Designing a minibinder against a bacterial pyrophosphokinase

How can a small protein hold on to a surface where greasy side chains lie among charged and polar ones? Covering nonpolar atoms is generally favorable, but a polar group that loses its water usually needs a new partner. That is the problem posed by this largely helical site on 2-amino-4-hydroxy-6-hydroxymethyldihydropteridine pyrophosphokinase from Nitrobacteraceae. All structures and binding outcomes here come from computation, and none has been measured.

Target sequence: MASVLIALGGNIGDVRDTFRRAISNICGMTQAALIARSSDYATAPVGGVPQDDYVNAVIEIETELDPHALLFTLHRIEQKFGRNRVAETRWGPRGLDLDMIAYDDVVIAKPELTLPHPRATERAFVLVPLAEIAPDREIAGMTVADWLKQVRTNDIRKLPGLN

Starting binder, 68 residues: SRRRRRGMSDAEYRERVADLIEQIEFLIEVLEEIENSPDPNSPESRSMFARFLALLISKARELIELLQ

The two are predicted to dock like this:
């Protein structure tokens, strides 16, 4: 069994319901136990262009899938919830983004899969929810809590639980 | 049809059934995609197909149990 940290993101439609369904599919499709699920967090849009807030969450799962099989599965789930099946090709819908942050302490440096995720430690919208569930987890040589001290978080707010 | 005896509300039961159906439909799509891939007989494709097929069977059994 491997411990895996996965980031969820989205800003189209009912994102919180999408996250609930996506997490159910992740666990069901990877035969994973859900170990922890962060709150949902909203990030205000940057710049002058009006758009919905981004919503982010992080989960920890335990799975027997290897990193590449897990990546394949996450990509399929991402497509299921993020695909625009309509002929309208404005810009690709971003109903769901799934990123593997870490898979145990495994290091992979390939174009299709880089672990730990190369930008997770620079992103407050990943670090804030991740610190809620795993502040002492080491990623790329420092704890999540220590990485969090190095980013600005003033545009991120915790959403209330859905229950 | 009967609900399971674990004290599940009607709403919880319906949501669990809906989630299982969604997962089963998704598994069927994944199996079809592997079969139609450029290299469906590679050891990797065969291993993934077997894994997802076993999971589909398990989910189908779980659904049947819920509907009893």
């Amino acid at each position: 069994m491997a411990s895996v940290l996965i980031a969820l993101g989205g800003n189209i439609g009912d994102v919180r319901d999408t996250f609930r369904r996506a997490i159910s599919n992740i666990c069901g499709m990877t035969q994973a136990a859900l170990i922890a699920r962060s709150s949902d967090y909203a990030t205000a849009p940057v710049g002058g262009v009006p758009q919905d807030d981004y919503v982010n969450a992080v989960i920890e799962i335990e799975t027997e899938l290897d990193p590449h099989a897990l990546l394949f599965t996450l990509h399929r789930i991402e497509q299921k919830f993020g695909r625009n099946r309509v002929a309208e090709t404005r810009w690709g819908p971003r109903g769901l983004d799934l990123d593997m942050i870490a898979y145990d302490d495994v290091v992979i440096a390939k174009p299709e899969l880089t672990l730990p995720h190369p930008r997770a430690t620079e992103r407050a919208f990943v670090l804030v929810p991740l610190a809620e569930i795993a502040p002492d987890r080491e990623i790329a040589g420092m704890t999540v809590a220590d990485w969090l001290k190095q980013v600005r978080t003033n545009d991120i707010r915790k959403l209330p639980g859905l229950n | 049809s009967r609900r399971r005896r674990r004290g599940m509300s009607d709403a919880e039961y319906r949501e669990r059934v809906a989630d299982l159906i969604e997962q089963i439909e998704f598994l069927i799509e994944v199996l079809e995609e592997i079969e139609n891939s450029p290299d469906p007989n590679s050891p990797e494709s065969r291993s993934m197909f077997a894994r997802f097929l076993a999971l589909l069977i398990s989910k189908a059994r779980e659904l049947i149990e819920l509907l009893q």

The binder meets the target with two helices. Each step alters the template, meaning the best design so far, and is compared with it.

Step 1 puts methionine in place of both Leu27 and Leu55 of the binder. Both leucines touch the target's Met29, and Leu55 also reaches Gln31. What is the net effect on binding?

Prediction: Essentially none, so the template stays. The methionines keep those contacts, and Met55 adds the target's Thr30. One flexible nonpolar side chain seems able to stand in for another of similar size.

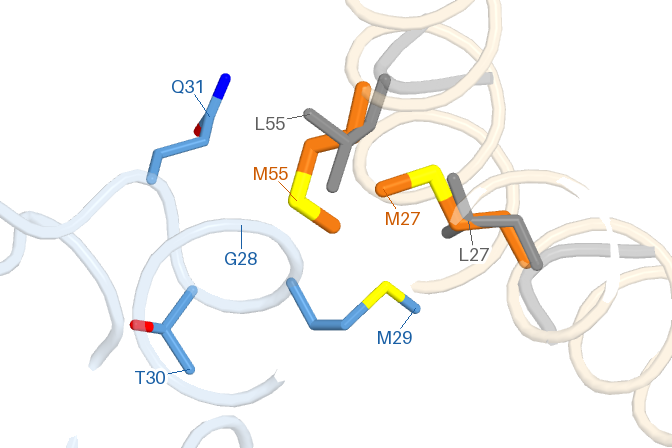
Methionine in place of Leu27 and Leu55 near the target's Met29, Thr30 and Gln31, with old side chains gray, new ones orange and target residues blue. The close-ups each come from a single predicted structure, whose polar contacts are dashed; the discussion ignores those that don't recur across predictions.

Step 2 puts tyrosine in place of Asp19, which forms a salt bridge with the target's Arg20. Would the binder lose grip?

Prediction: Yes, its grip would loosen, and the substitution is dropped. The variant has no reliable modelled placement. Losing the charge pair may matter, as may the ring's bulk.

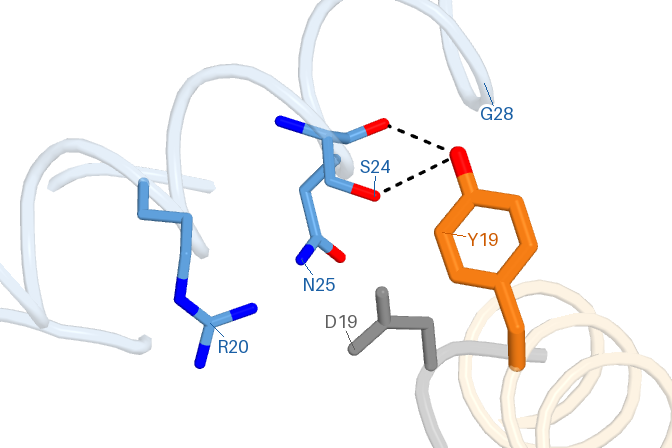
Tyrosine in place of Asp19, with the target's Arg20, Ser24 and Asn25.

Step 3 puts proline in place of Arg2, isoleucine in place of Met48 and glutamine in place of Arg51. Arg2 has no lasting target contact, Met48 rests on the target's Phe72, and Arg51 lies against its Leu65. Should this variant bind worse?

Prediction: No, it should bind better, and it becomes the template. Pro2 makes no lasting contact either, Ile48 touches the target's Ala69 and Phe72, and Gln51 hydrogen-bonds to Asp66, including its backbone. The binder shifts, giving up salt bridges to the target's Arg20 and Arg21 and gaining one to Lys80. The new hydrogen bonds are a plausible cause, though this step cannot separate the substitutions.

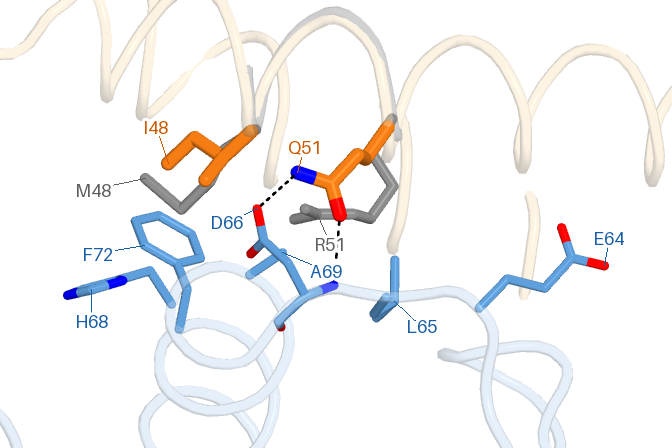
Glutamine in place of Arg51 and isoleucine in place of Met48 near the target's Asp66, Ala69 and Phe72, with the old binder laid onto the new pose.

Step 4 puts arginine in place of Leu55, which now sits against the target's Thr30, Gln31 and Leu65. Is the binder improved?

Prediction: It appears not; binding worsens greatly, and leucine stays. No dependable pose emerges. A long, charged side chain probably suits this partly nonpolar spot poorly.

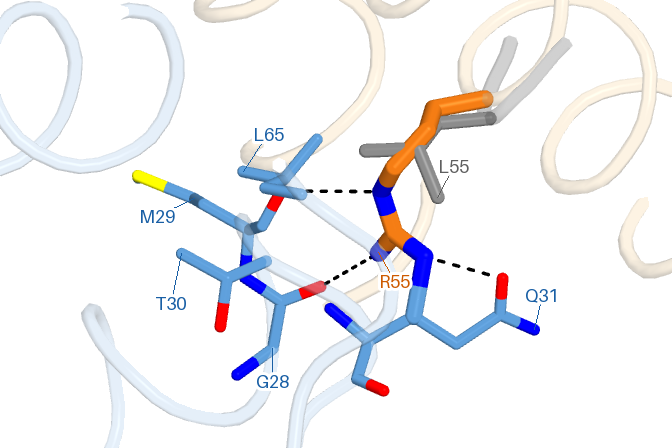
Arginine in place of Leu55, with the target's Thr30, Gln31 and Leu65.

Step 5 puts methionine in place of Gln51, the hydrogen-bonding partner of the target's Asp66. How should this variant rank against the template in binding?

Prediction: Far below it, so glutamine stays. The variant cannot be placed with any certainty. Methionine is close to glutamine in size but lacks its amide, which suggests that filling the space is not enough.

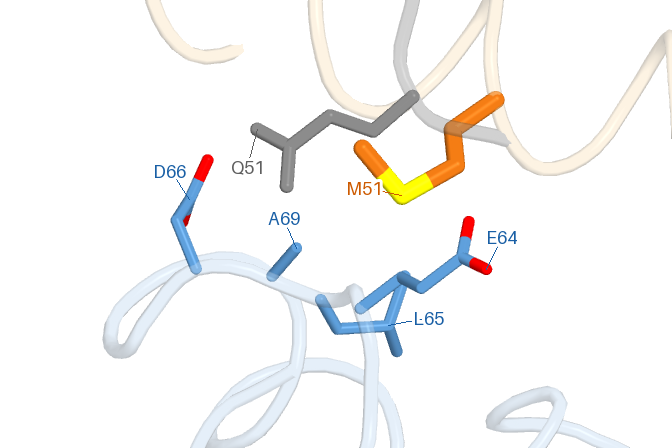
Methionine in place of Gln51, with the target's Leu65, Asp66 and Ala69.

Step 6 puts glutamine in place of Phe26, whose ring contacts the target's Met29, Thr73 and Arg76. Does this compromise recognition?

Prediction: No, recognition improves, and the variant becomes the template. Gln26 still touches Met29 and hydrogen-bonds to Arg76, while the binder's Val30 gains contact with that arginine. Beside a charged group, an amide may be a better neighbor than a bulky ring.

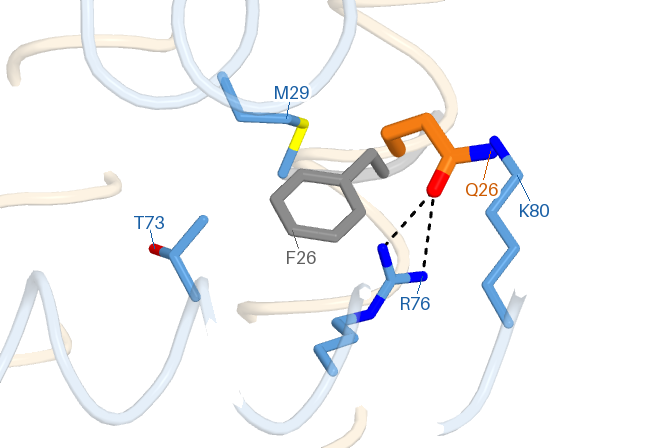
Glutamine in place of Phe26, with the target's Met29, Thr73, Arg76 and Lys80.

Step 7 puts arginine in place of Gln51, which still lies against the target's Asp66 and hydrogen-bonds to it. What is the net effect on binding?

Prediction: A large net loss, so the template stays. No trustworthy pose is found. Although arginine could in principle pair with aspartate, its greater length and different shape probably cannot reproduce glutamine's fit.

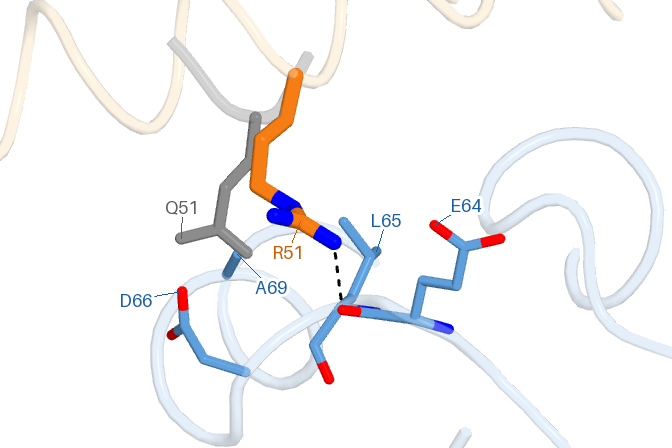
Arginine in place of Gln51, with the target's Glu64, Leu65 and Asp66.

Step 8 puts isoleucine in place of Glu44 and aspartate in place of Lys59. Glu44 touches the target's His68 and lies near the like charge of its Glu112; Lys59 hydrogen-bonds to the backbone of its Gly28. Would the binder lose grip?

Prediction: No, its grip would tighten, and both substitutions are carried forward. Ile44 keeps the His68 contact without the charge repulsion. Asp59 hydrogen-bonds to the target's Gln31, as does the backbone of the binder's Leu55. Either substitution could account for the gain.

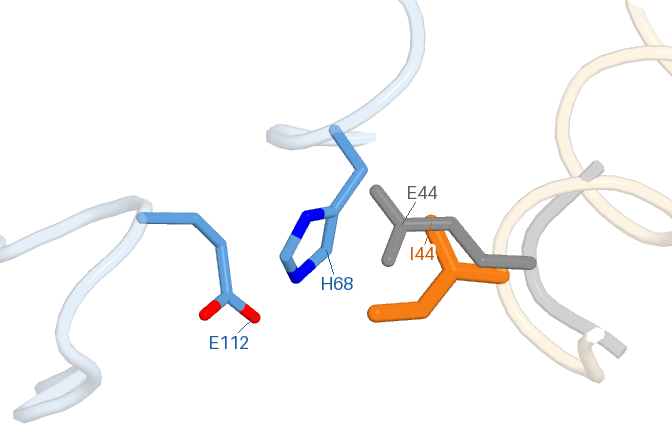
Isoleucine in place of Glu44, with the target's His68 and Glu112.

Step 9 puts tyrosine in place of Ile48 and lysine in place of Gln51. Ile48 nestles against the target's His68, Ala69 and Phe72, and Gln51 bonds to its Asp66. Should this variant bind worse?

Prediction: Yes, far worse, and neither substitution is kept. The model offers no convincing arrangement. Losing the amide at 51 could be enough, given the earlier steps, so the tyrosine's share is unknown.

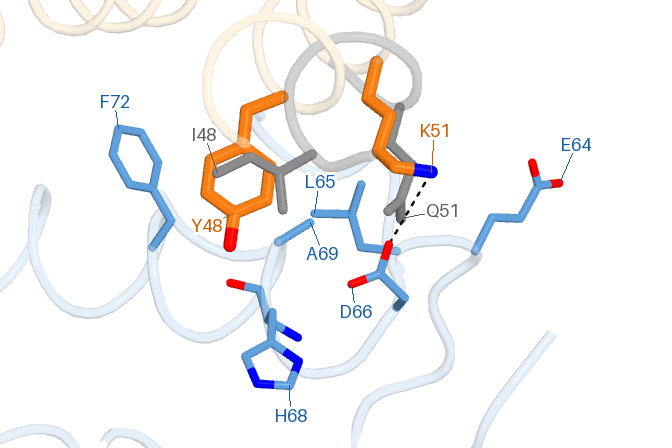
Tyrosine in place of Ile48 and lysine in place of Gln51, with the target's Asp66, His68, Ala69 and Phe72.

Step 10 puts tyrosine in place of Gln23, which touches the target's Gly28, and alanine in place of Val30, which touches its Phe72 and Arg76. Is the binder improved?

Prediction: It appears so, and this is the new template. Tyr23 covers Gly28 and Met29, while Ala30 retains only Arg76. The binder's Leu27 gains contact with Met29, Glu33 with Phe72, and Ser47 hydrogen-bonds to Asp66, although some contacts of Phe52 and Leu55 lapse. The smaller residue at 30 may let the helices settle differently, but its effect is not isolated.

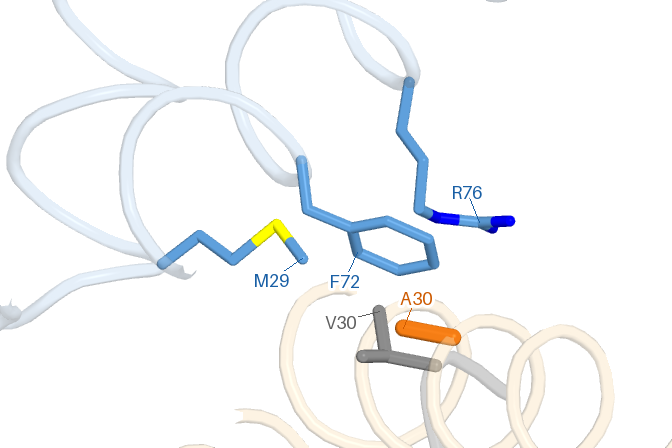
Alanine in place of Val30, with the target's Met29, Phe72 and Arg76.

Step 11 puts threonine in place of Ile44, which leans on the target's His68, and tyrosine in place of Ile48, which meets its His68, Ala69 and Phe72. How should this variant rank in binding?

Prediction: Far below the template, which stays. Thr44 has no persistent target contact. Tyr48 keeps the same neighbors, but the binder's Ser47 loses its hydrogen bond to Asp66 and Gln51 sits less snugly there. The large ring may disturb this region, though threonine could contribute too.

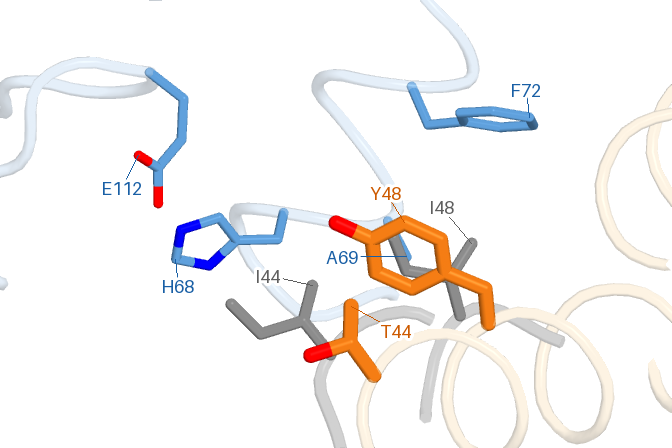
Tyrosine in place of Ile48 and threonine in place of Ile44, with the target's His68, Ala69 and Phe72.

Step 12 puts tryptophan in place of Glu33 and arginine in place of Gln51. Glu33 touches the target's Phe72 and forms a salt bridge with its Arg76; Gln51 bonds to its Asp66 and touches Ala69. Does this compromise recognition?

Prediction: Yes, severely, and both are discarded. Trp33 lies against Phe72 and Arg76 but cannot form the salt bridge. Arg51 rests on the target's Leu65, and neither it nor the binder's Ser47 bonds to Asp66. Arginine alone was costly in step 7, so little can be concluded about tryptophan.

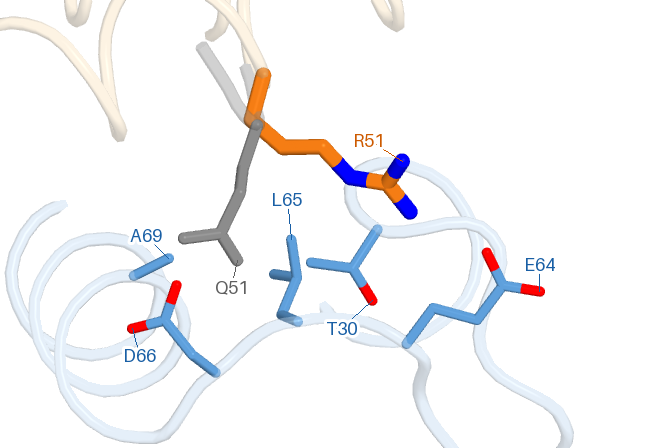
Arginine in place of Gln51, with the target's Leu65, Asp66 and Ala69.

Step 13 puts valine in place of Ile34 and tyrosine in place of Phe52. Both original residues contact the target's Phe72. What is the net effect on binding?

Prediction: No appreciable change, so the template stays. Both replacements still meet Phe72, and Tyr52 also touches the target's Met29 and hydrogen-bonds to Thr73. A new hydrogen bond may only repay the cost of taking its partners out of water.

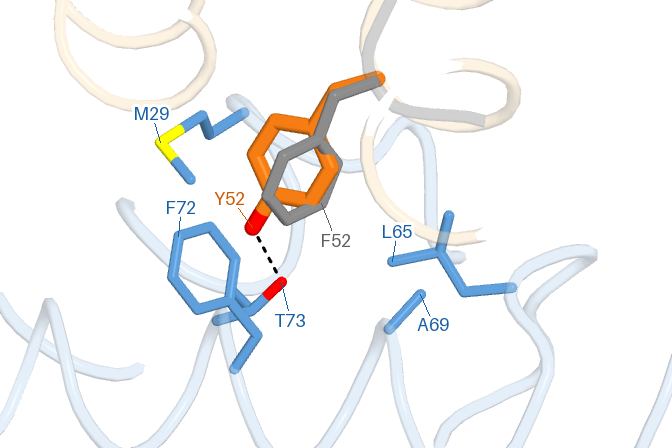
Tyrosine in place of Phe52, with the target's Met29, Phe72 and Thr73.

Step 14 puts glycine in place of the binder's Glu29, which forms a salt bridge with the target's Arg76. Would the binder lose grip?

Prediction: No, its grip stays about the same, and the template is unchanged. Gly29 only grazes Arg76. The salt bridge seems dispensable, perhaps because the binder's Glu33 pairs with the same arginine.

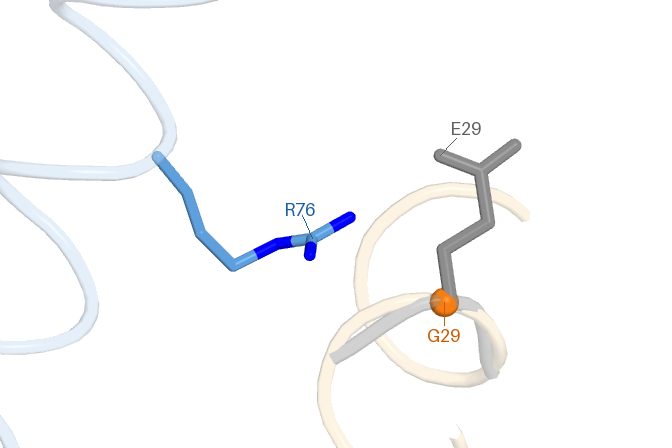
Glycine in place of Glu29, with the target's Arg76.

Step 15 puts lysine in place of Leu55, which lies against the target's Thr30 and Gln31. Should this variant bind worse?

Prediction: Yes, worse than the template, so leucine stays. Lys55 touches Gln31 and hydrogen-bonds to the backbone of the target's Gly28, but the binder's Ser58 and Asp59 lose their hydrogen bonds to Gln31. With methionine tolerated and arginine costly, this position seems to favor an uncharged, nonpolar side chain.

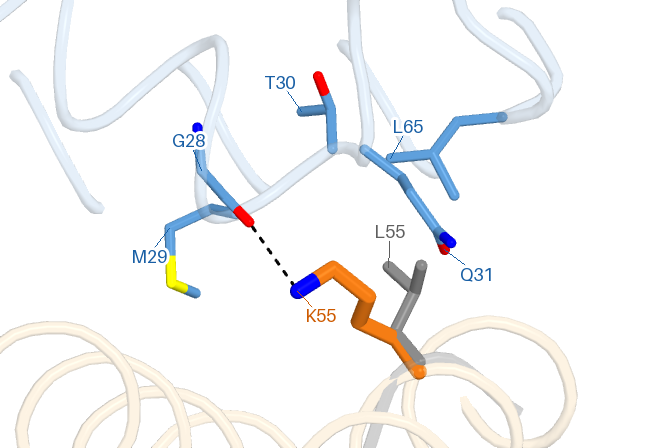
Lysine in place of Leu55, with the target's Gly28, Thr30 and Gln31.

Step 16 puts glutamine in place of Tyr23 and glutamate in place of Ile44, restoring the starting residues. Tyr23 covers the target's Gly28 and Met29, and Ile44 touches its His68. Is the binder improved?

Prediction: It appears not; binding hardly changes, and the template stays. Gln23 hydrogen-bonds to the Gly28 backbone, while Glu44 touches His68 and again lies near the target's Glu112. Unless the two effects cancel, the gains in steps 8 and 10 probably owe more to Asp59 and Ala30.

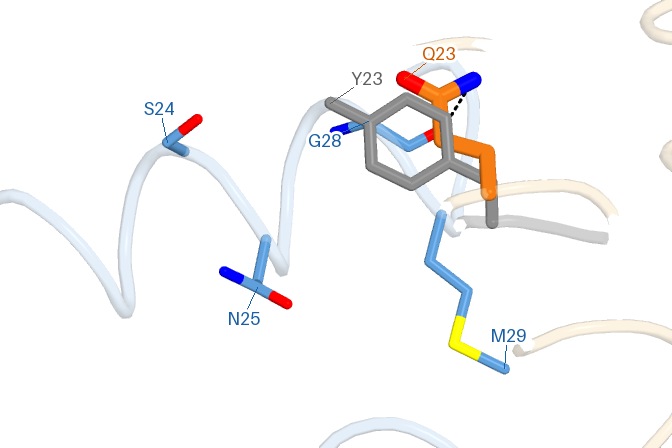
Glutamine in place of Tyr23, with the target's Gly28 and Met29.

Step 17 puts histidine in place of Asp59, which hydrogen-bonds to the target's Gln31. How should this variant rank in binding?

Prediction: Above the template, which it replaces. His59 hydrogen-bonds to the backbone of the target's Met29 and lies against both Met29 and Gln31. Its ring probably helps by combining a polar bond with a flat contact surface.

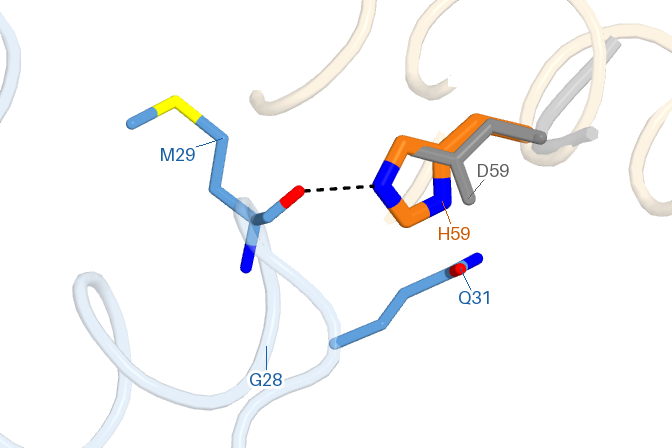
Histidine in place of Asp59, with the target's Gly28, Met29 and Gln31.

Step 18 puts valine in place of both Leu27, which touches the target's Met29, and Leu55, which touches its Thr30 and Gln31. Does this compromise recognition?

Prediction: Yes, recognition suffers, and the leucines stay. Val27 scarcely reaches Met29, Val55 keeps only Gln31, and the binder's Ser47 loses its bond to Asp66. Valine is probably too short at one or both positions, and it is also less suited to helices.

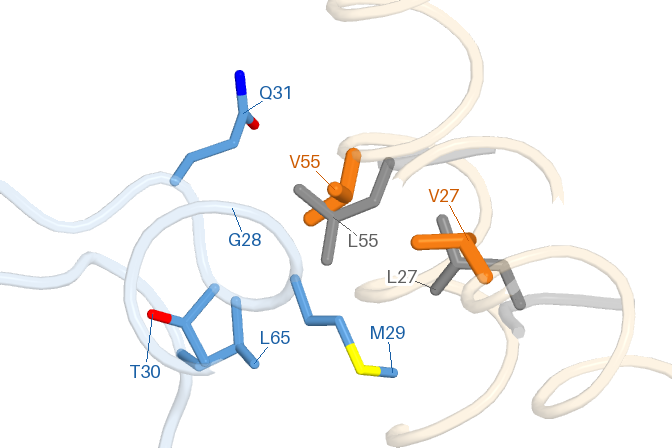
Valine in place of Leu55 and Leu27, with the target's Met29, Thr30 and Gln31.

The best design overall comes from step 17. It differs from the start by Pro2, Tyr23, Gln26, Ala30, Ile44, Ile48, Gln51 and His59, and is predicted to bind far better, with a confidently modelled interface.

Final binder: SPRRRRGMSDAEYRERVADLIEYIEQLIEALEEIENSPDPNSPISRSIFAQFLALLISHARELIELLQ

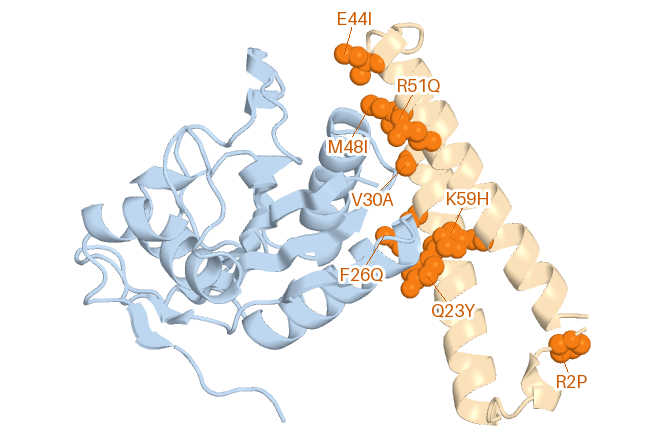
The whole final complex, with the target pale blue, the binder pale orange and side chains that differ from the start as orange spheres.

What does this target want from a binder? The predictions most clearly favor glutamine at binder position 51, hydrogen-bonded to the target's Asp66, with Ser47 alongside. They favor nonpolar cover for the target's Phe72 from Ile34, Ile48 and Phe52, and leucine or methionine at 27 and 55 along the target's Met29 to Gln31. Histidine at 59 suits that same stretch.

Near the target's Arg76 and Lys80, the predictions favor glutamine over phenylalanine at binder position 26, and probably a small residue at 30. The binder's Glu22 and Glu33 supply salt bridges there, while its Glu29 seems optional and positions 23 and 44 appear more forgiving. The predictions weigh against methionine or arginine at 51 and positive charge at 55. Lysine at 51, tyrosine at 48 and valine at 27 or 55 also warrant caution, although each appears only alongside another substitution.